Side-chain swaps in a nanobody against a bacterial acetyltransferase

The starting design is a 118-residue nanobody that sits against a bacterial acetyltransferase using all three CDR loops and part of its framework. Every structure and binding outcome here is computed, not measured.

Target sequence: MLVADRDGAIVGYVCYGPTPMTEGTYDLYWIASDPQVRGQGVGASLVSGMEGDLRRQKARIIRVETSATEAYGPTRGFYASMKYNEEARIRDFYKVGDDLIILTKRV

Starting nanobody: QVQLQESGGGLVQPGGSLRLSCIASGRTDSIDEMGWFRQVPGKERTFVSGIRIRTGKTYYVNSVKGRFTISRDRAKNTVYLQMNSLKPEDTAVYYCAAYIQSTFRLYWGQGTQVTVSS

The predicted pose of the binder on its target:
Amino acid sequence: MLVADRDGAIVGYVCYGPTPMTEGTYDLYWIASDPQVRGQGVGASLVSGMEGDLRRQKARIIRVETSATEAYGPTRGFYASMKYNEEARIRDFYKVGDDLIILTKRV
Amino acid sequence: QVQLQESGGGLVQPGGSLRLSCIASGRTDSIDEMGWFRQVPGKERTFVSGIRIRTGKTYYVNSVKGRFTISRDRAKNTVYLQMNSLKPEDTAVYYCAAYIQSTFRLYWGQGTQVTVSS
Repeated sequence: MLVADRDGAIVGYVCYGPTPMTEGTYDLYWIASDPQVRGQGVGASLVSGMEGDLRRQKARIIRVETSATEAYGPTRGFYASMKYNEEARIRDFYKVGDDLIILTKRV
Repeated sequence: QVQLQESGGGLVQPGGSLRLSCIASGRTDSIDEMGWFRQVPGKERTFVSGIRIRTGKTYYVNSVKGRFTISRDRAKNTVYLQMNSLKPEDTAVYYCAAYIQSTFRLYWGQGTQVTVSS
């Protein structure tokens, strides 16, 4: 887990870990930031820090699970800006009209 | 808009067990994950375990794997942390967390003390 610090206050977190039963595959569990610092690059810095740490650990693939619904559009846009790409989609996985999307980045 | 209330902390001997509970209230239908962090005085909060609410997929830090089990009851908006084979190094304040991926928001409970006697 990594944290983002601004003036001694924690303003963001990224949690990640190995994907069970794999060699070199890791899940990004979640990334959170204080809304007051949104748009100031905190999320990008946390993702970059995680990727640097995972490269030192010989990671090959970083996975993110997300949803295809409109509510998750900004979330998908953030990961796209970080060069994460759609690897797989299961239509109606959660319910009709709500797909599971798996995003990946090769490192 | 999400409130979390922990319970189940206490004092136990090494090798003992505790079960933590966390009840979520407010706008709970958008919660993607819930989990547990812990904090030792003077150190940062660290991840312990998490569960994806819609699928039940679980995650653990290596130091608790095989000893701790996270579970959920979706009908009660509650997650549990069953902690077995407790060690002095598990002594900490345990915080429940709720994560909403669509807004990158993280909500915290007030914490519950777990003390494993040394």

Numbering runs sequentially along each chain, not by an antibody scheme. In CDR3, Y99, Q101, F104 and L106 lie against target strands and the helical residues Y72, T75, F78 and Y79. In CDR2, R52, R54 and K57 pair with target acids, while framework F37 and F47 cover target C15 and W30. Each mutant carries swaps in the best binder so far, called the template.

Q: R54Y, Y99S and F104W: keep or toss, binding-wise?

A: Toss; predicted binding is far worse. Binder Y54 loses the salt bridge to target D98, S99 loses the hydrogen bond to target I31's backbone, and bulky W104 leaves target T75 and Y79. Any of these could contribute.

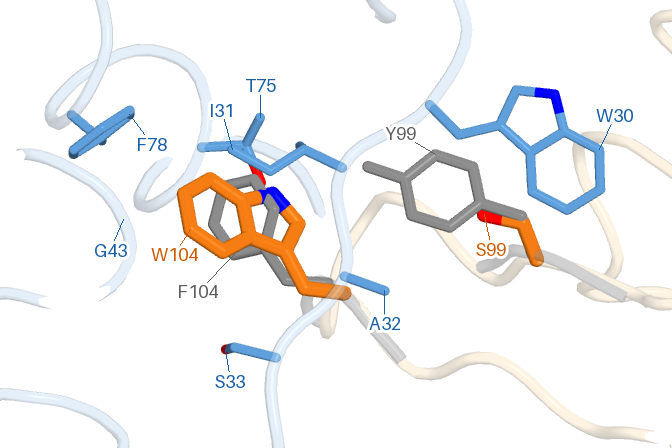
F104W and Y99S (old side chains gray, new orange) beside target W30, I31 and F78 (blue). These views use one predicted model apiece and draw its polar contacts as dashes; some don't hold up in repeat predictions, and the text doesn't count them.

Q: Following D32S, Q101A and R105A, how does the binder compare with the template?

A: It is predicted to bind worse. The shorter side chains give up hydrogen bonds, from CDR1's D32 to target Y72 and from binder Q101 to target E65 and T66. Binder A105 also falls short of target P35.

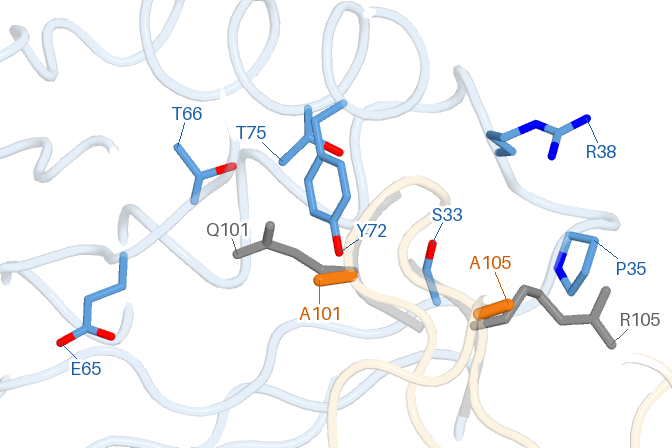
Q101A and R105A near target P35, E65, T66 and Y72.

Q: Are R54K and L106I expected to enhance or reduce affinity?

A: They are expected to do neither, so the template stays. Binder K54 keeps the positive charge and the bridge to target D98. Binder I106 loses target Y13 but still covers its W30 and A32.

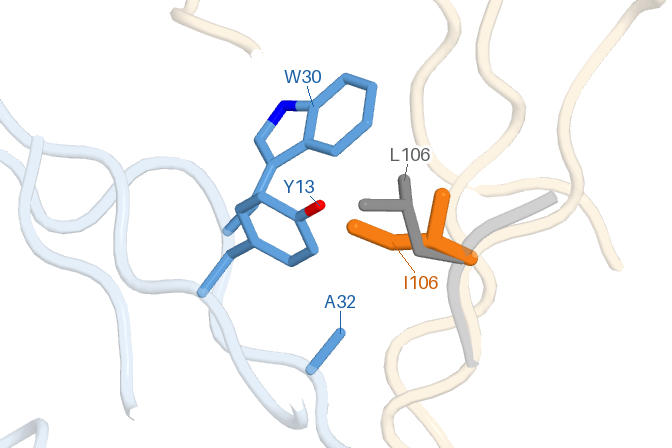
L106I beside target Y13, W30 and A32.

Q: Would the mutant with E33L and R52Y be a stronger or weaker candidate?

A: Neither; it seems about equivalent in the model and is not kept. Binder Y52 still meets target E65 but forms no salt bridge, while L33 in CDR1 settles against target W30. That hydrophobic contact may offset the lost charge pair.

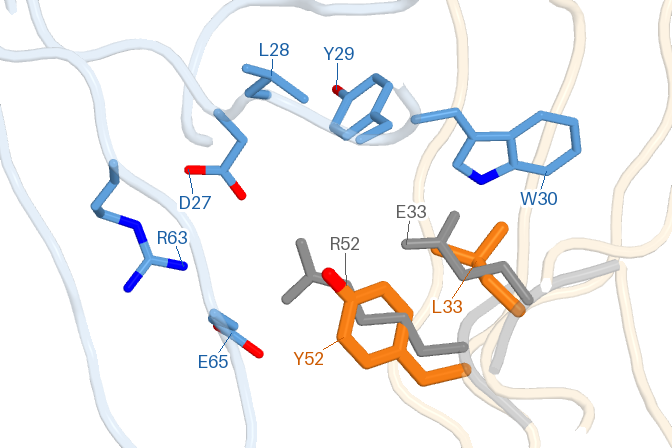
R52Y and E33L among target Y29, W30 and E65.

Q: Do R54I, T55I and S102D weaken or strengthen the association?

A: They weaken it greatly in the prediction. No reliable placement emerges, so contacts cannot explain why. Removing the positive partner of target D98, or putting an acid beside target Y72, could be costly.

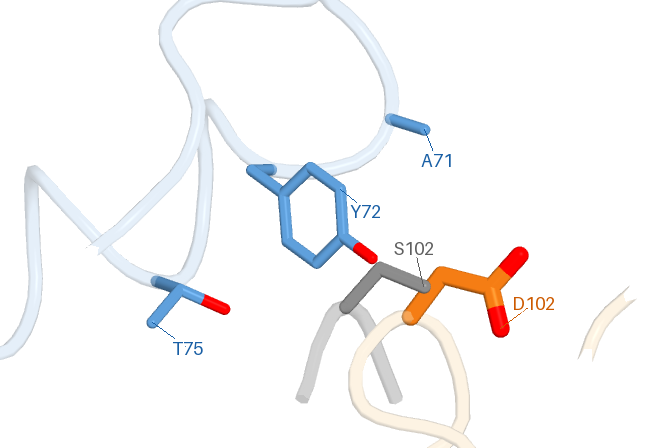
S102D near target A71, Y72 and T75.

Q: Weaker or stronger: the binder with R54F, S102H and F104M?

A: Weaker, as modelled. Binder M104 keeps phenylalanine's partners and H102 adds target A71, but F54 cannot pair with the charge of target D98. That loss is a plausible cause, though it is not isolated.

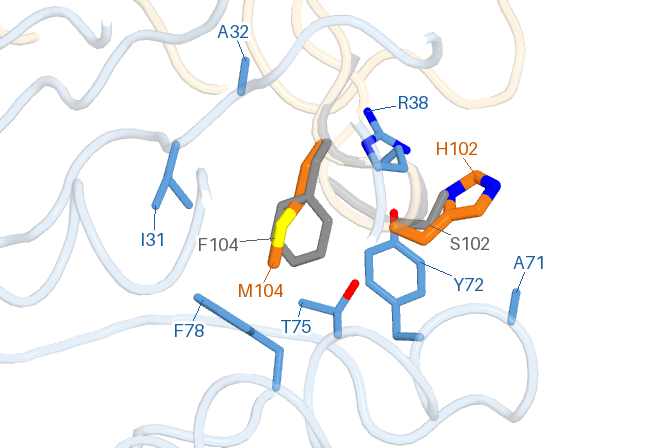
F104M and S102H among target I31, A71, Y72 and F78.

Q: F104I: keep or toss?

A: Toss; computed binding drops sharply. Isoleucine keeps the backbone hydrogen bond to target S33 but misses the target helix at T75, F78 and Y79. Being hydrophobic seems insufficient without the reach to span strand and helix.

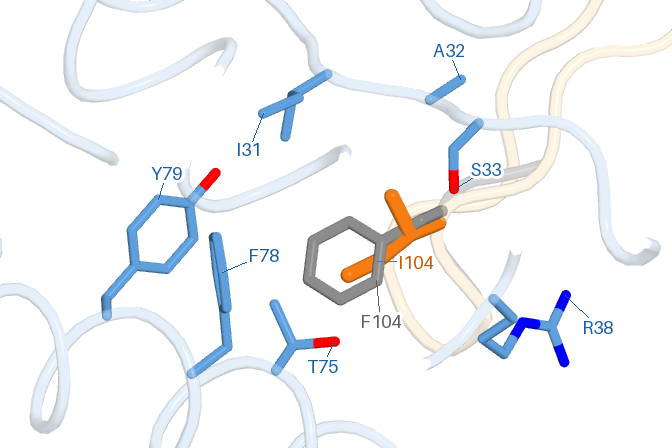
F104I with target I31, T75, F78 and Y79.

Q: Following Q101Y, how does binding compare with the template's?

A: It is predicted to be far worse, and the model finds no dependable binding position. A rigid ring probably fits poorly where glutamine hydrogen-bonds to the target's T66 and E65 backbone.

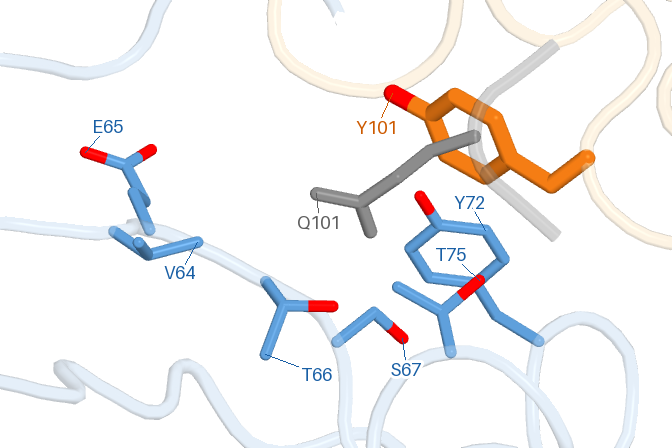
Q101Y near target E65, T66, Y72 and T75.

Q: Are D32L and L106T expected to raise or lower affinity?

A: They are expected to lower it greatly. The complex is too uncertain to read, but leucine cannot supply aspartate's hydrogen bond to target Y72, and threonine offers less surface to target Y13 and W30.

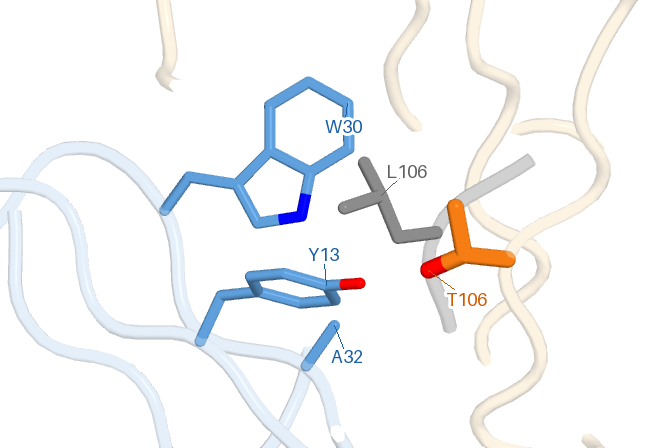
L106T beside target Y13, W30 and A32.

Q: Would Q101R make a stronger or weaker candidate?

A: Much weaker, the prediction suggests. Arginine still hydrogen-bonds to target E65's backbone, but loses target T66 and the close fit against target T75. The site appears to suit a shorter, neutral amide.

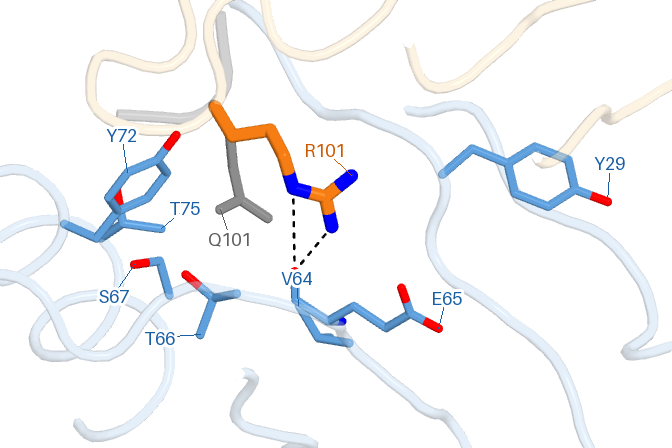
Q101R among target E65, T66, Y72 and T75.

Q: Do Y99H and L106G weaken or strengthen the association?

A: They strengthen it in the model, and this mutant becomes the template. Binder H99 trades target I31 for a hydrogen bond to target Y13, while G106 gives up leucine's packing. Binder Q101 shifts its side-chain hydrogen bonding to target I31, and binder R52 gains a bond to target Y29's backbone. Neither swap can be credited alone.

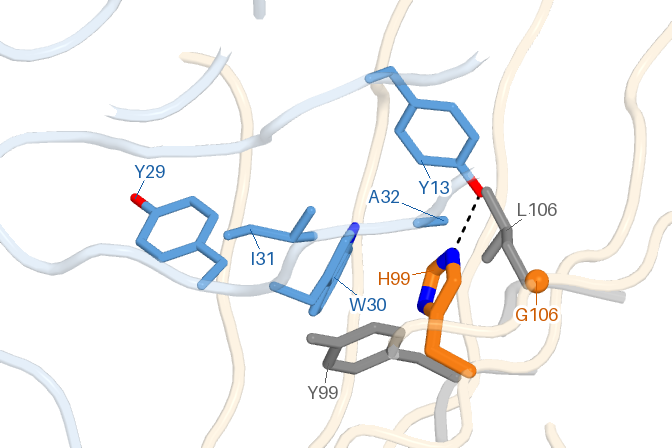
Y99H and L106G near target Y13, W30 and I31.

Q: Weaker or stronger: the binder with R52F?

A: Far weaker, by prediction. Phenylalanine can make neither arginine's salt bridge to target E65 nor its hydrogen bond to target Y29. Binder H99 also lets go of target Y13, so the damage may extend beyond CDR2.

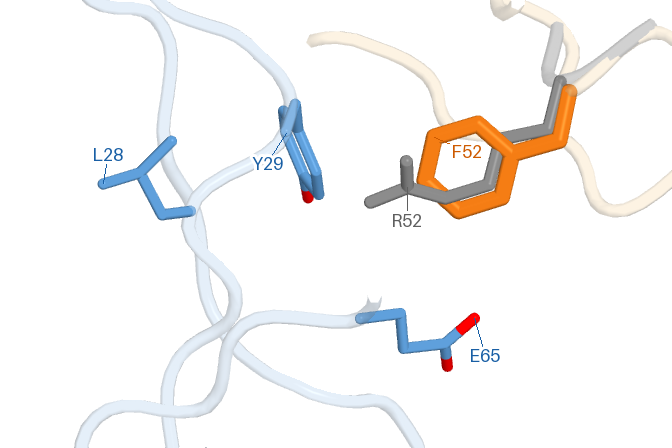
R52F beside target L28, Y29 and E65.

Q: R52F, H99Y and R105T together: keep or toss?

A: Keep; predicted binding improves, and all three enter the template. Binder F52 only grazes target E65, but restored Y99 hydrogen-bonds to target I31's backbone. Binder T105 replaces a positive charge near target R38 with a hydrogen bond to it. Since R52F alone fares badly, the gain probably depends on one or both companions.

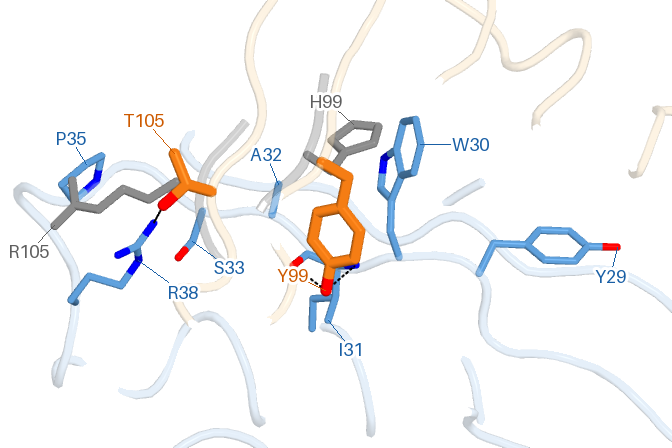
H99Y and R105T among target W30, I31, P35 and R38.

Q: Following T105W, how does the binder compare with the template?

A: It is predicted to bind far worse. Tryptophan rests on target P35, but target R38 loses its hydrogen bonds to this position and to binder F104's backbone. The large ring may displace this stretch of CDR3.

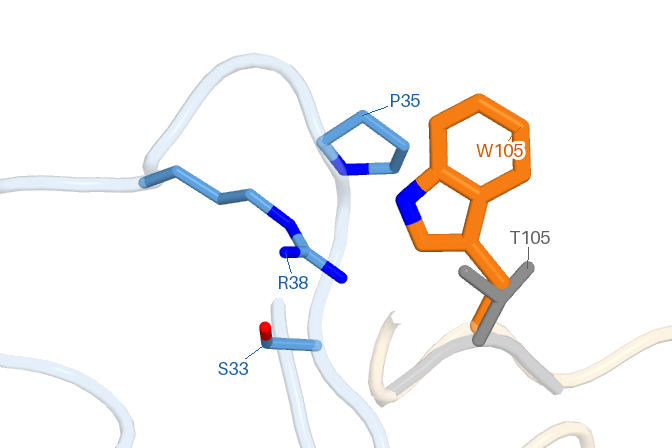
T105W near target S33, P35 and R38.

Q: Is G106D expected to enhance or reduce affinity?

A: It is expected to enhance it, and joins the template. Where glycine hardly reaches the target, aspartate lies against target Y13 and A32 and hydrogen-bonds to that tyrosine. A carboxylate is a good partner for a tyrosine hydroxyl, which likely explains the gain.

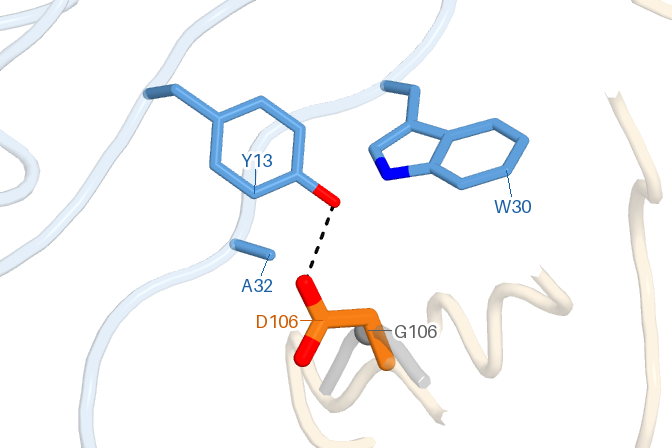
G106D beside target Y13, W30 and A32.

Q: Would D106L make a stronger or weaker candidate?

A: Weaker, it seems from the model. Leucine adds contact with target W30 but forfeits the hydrogen bond to target Y13, suggesting that the polar bond is worth more here than extra hydrophobic surface.

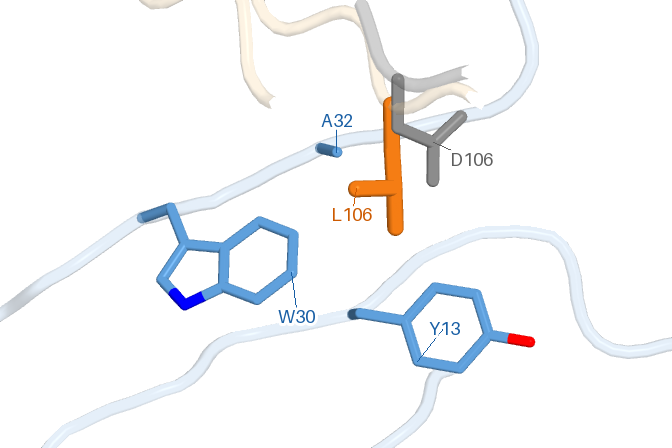
D106L with target Y13, W30 and A32.

Q: Do D32S, K57R and T105L weaken or strengthen the association?

A: They do neither in the prediction, so the template stands. Binder R57 preserves the salt bridges to target D27 and E65. Binder S32 loses the hydrogen bond to target Y72, while L105 gains contact with target P35; these changes may be minor or may cancel.

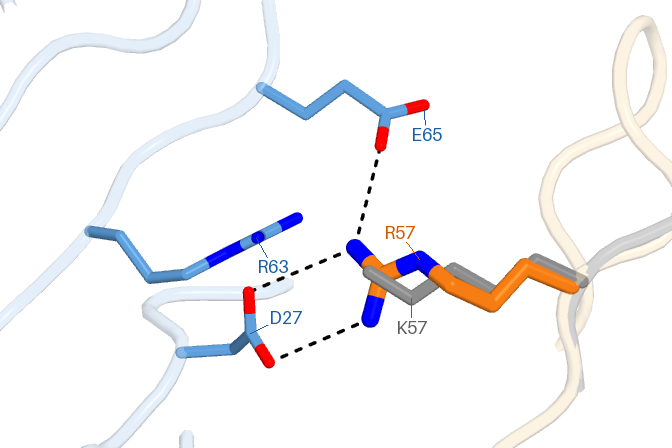
K57R among target D27, R63 and E65.

Q: Weaker or stronger: the binder with F52L?

A: Weaker, as computed, so phenylalanine stays. Both side chains merely brush target E65, and the contacts do not explain the difference.

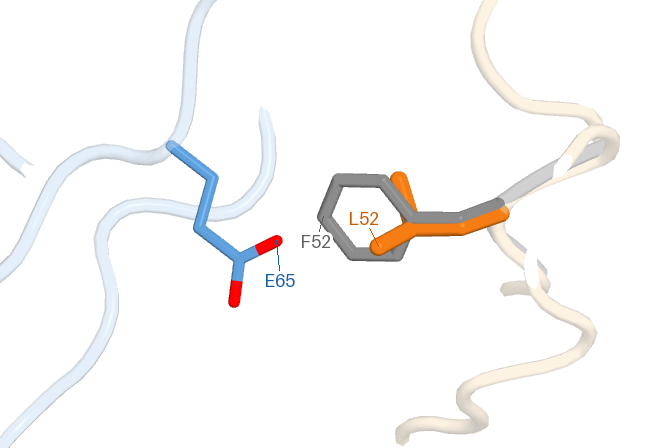
F52L beside target E65.

The best design carries R52F, R105T and L106D relative to the start. It is predicted to bind far better than the starting nanobody, with a confidently modelled interface.

Final sequence: QVQLQESGGGLVQPGGSLRLSCIASGRTDSIDEMGWFRQVPGKERTFVSGIFIRTGKTYYVNSVKGRFTISRDRAKNTVYLQMNSLKPEDTAVYYCAAYIQSTFTDYWGQGTQVTVSS

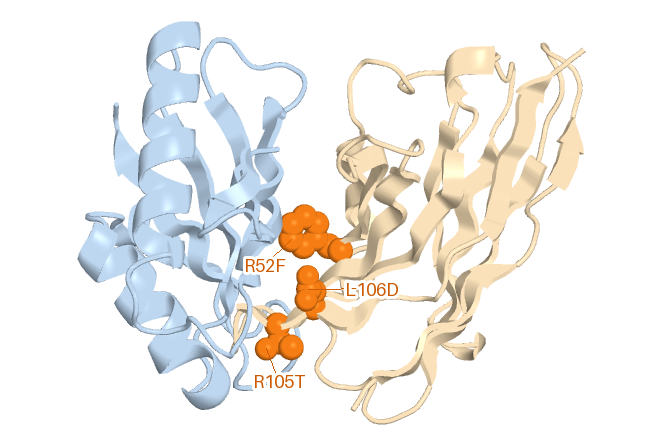
The whole final complex, with the target pale blue, the binder pale orange and side chains that differ from the start as orange spheres.

The predictions favor a binder anchored by CDR3. They prefer glutamine at 101 for hydrogen bonds to target E65 and T66, phenylalanine at 104 to reach from target I31 to the helix, and aspartate at 106 to pair with target Y13. Tyrosine at 99 suits target W30 and I31, though histidine works alongside binder G106. A modest, neutral side chain such as threonine suits position 105, beside positively charged target R38.

In CDR2, the predictions are consistent with keeping lysine or arginine at 54 and 57 opposite the target's acids, although neither position is changed alone. Position 52 depends on context, with phenylalanine faring well only alongside other swaps. The clearest things to avoid in the binder are tyrosine or arginine at 101, short, branched isoleucine at 104 and bulky tryptophan at 105.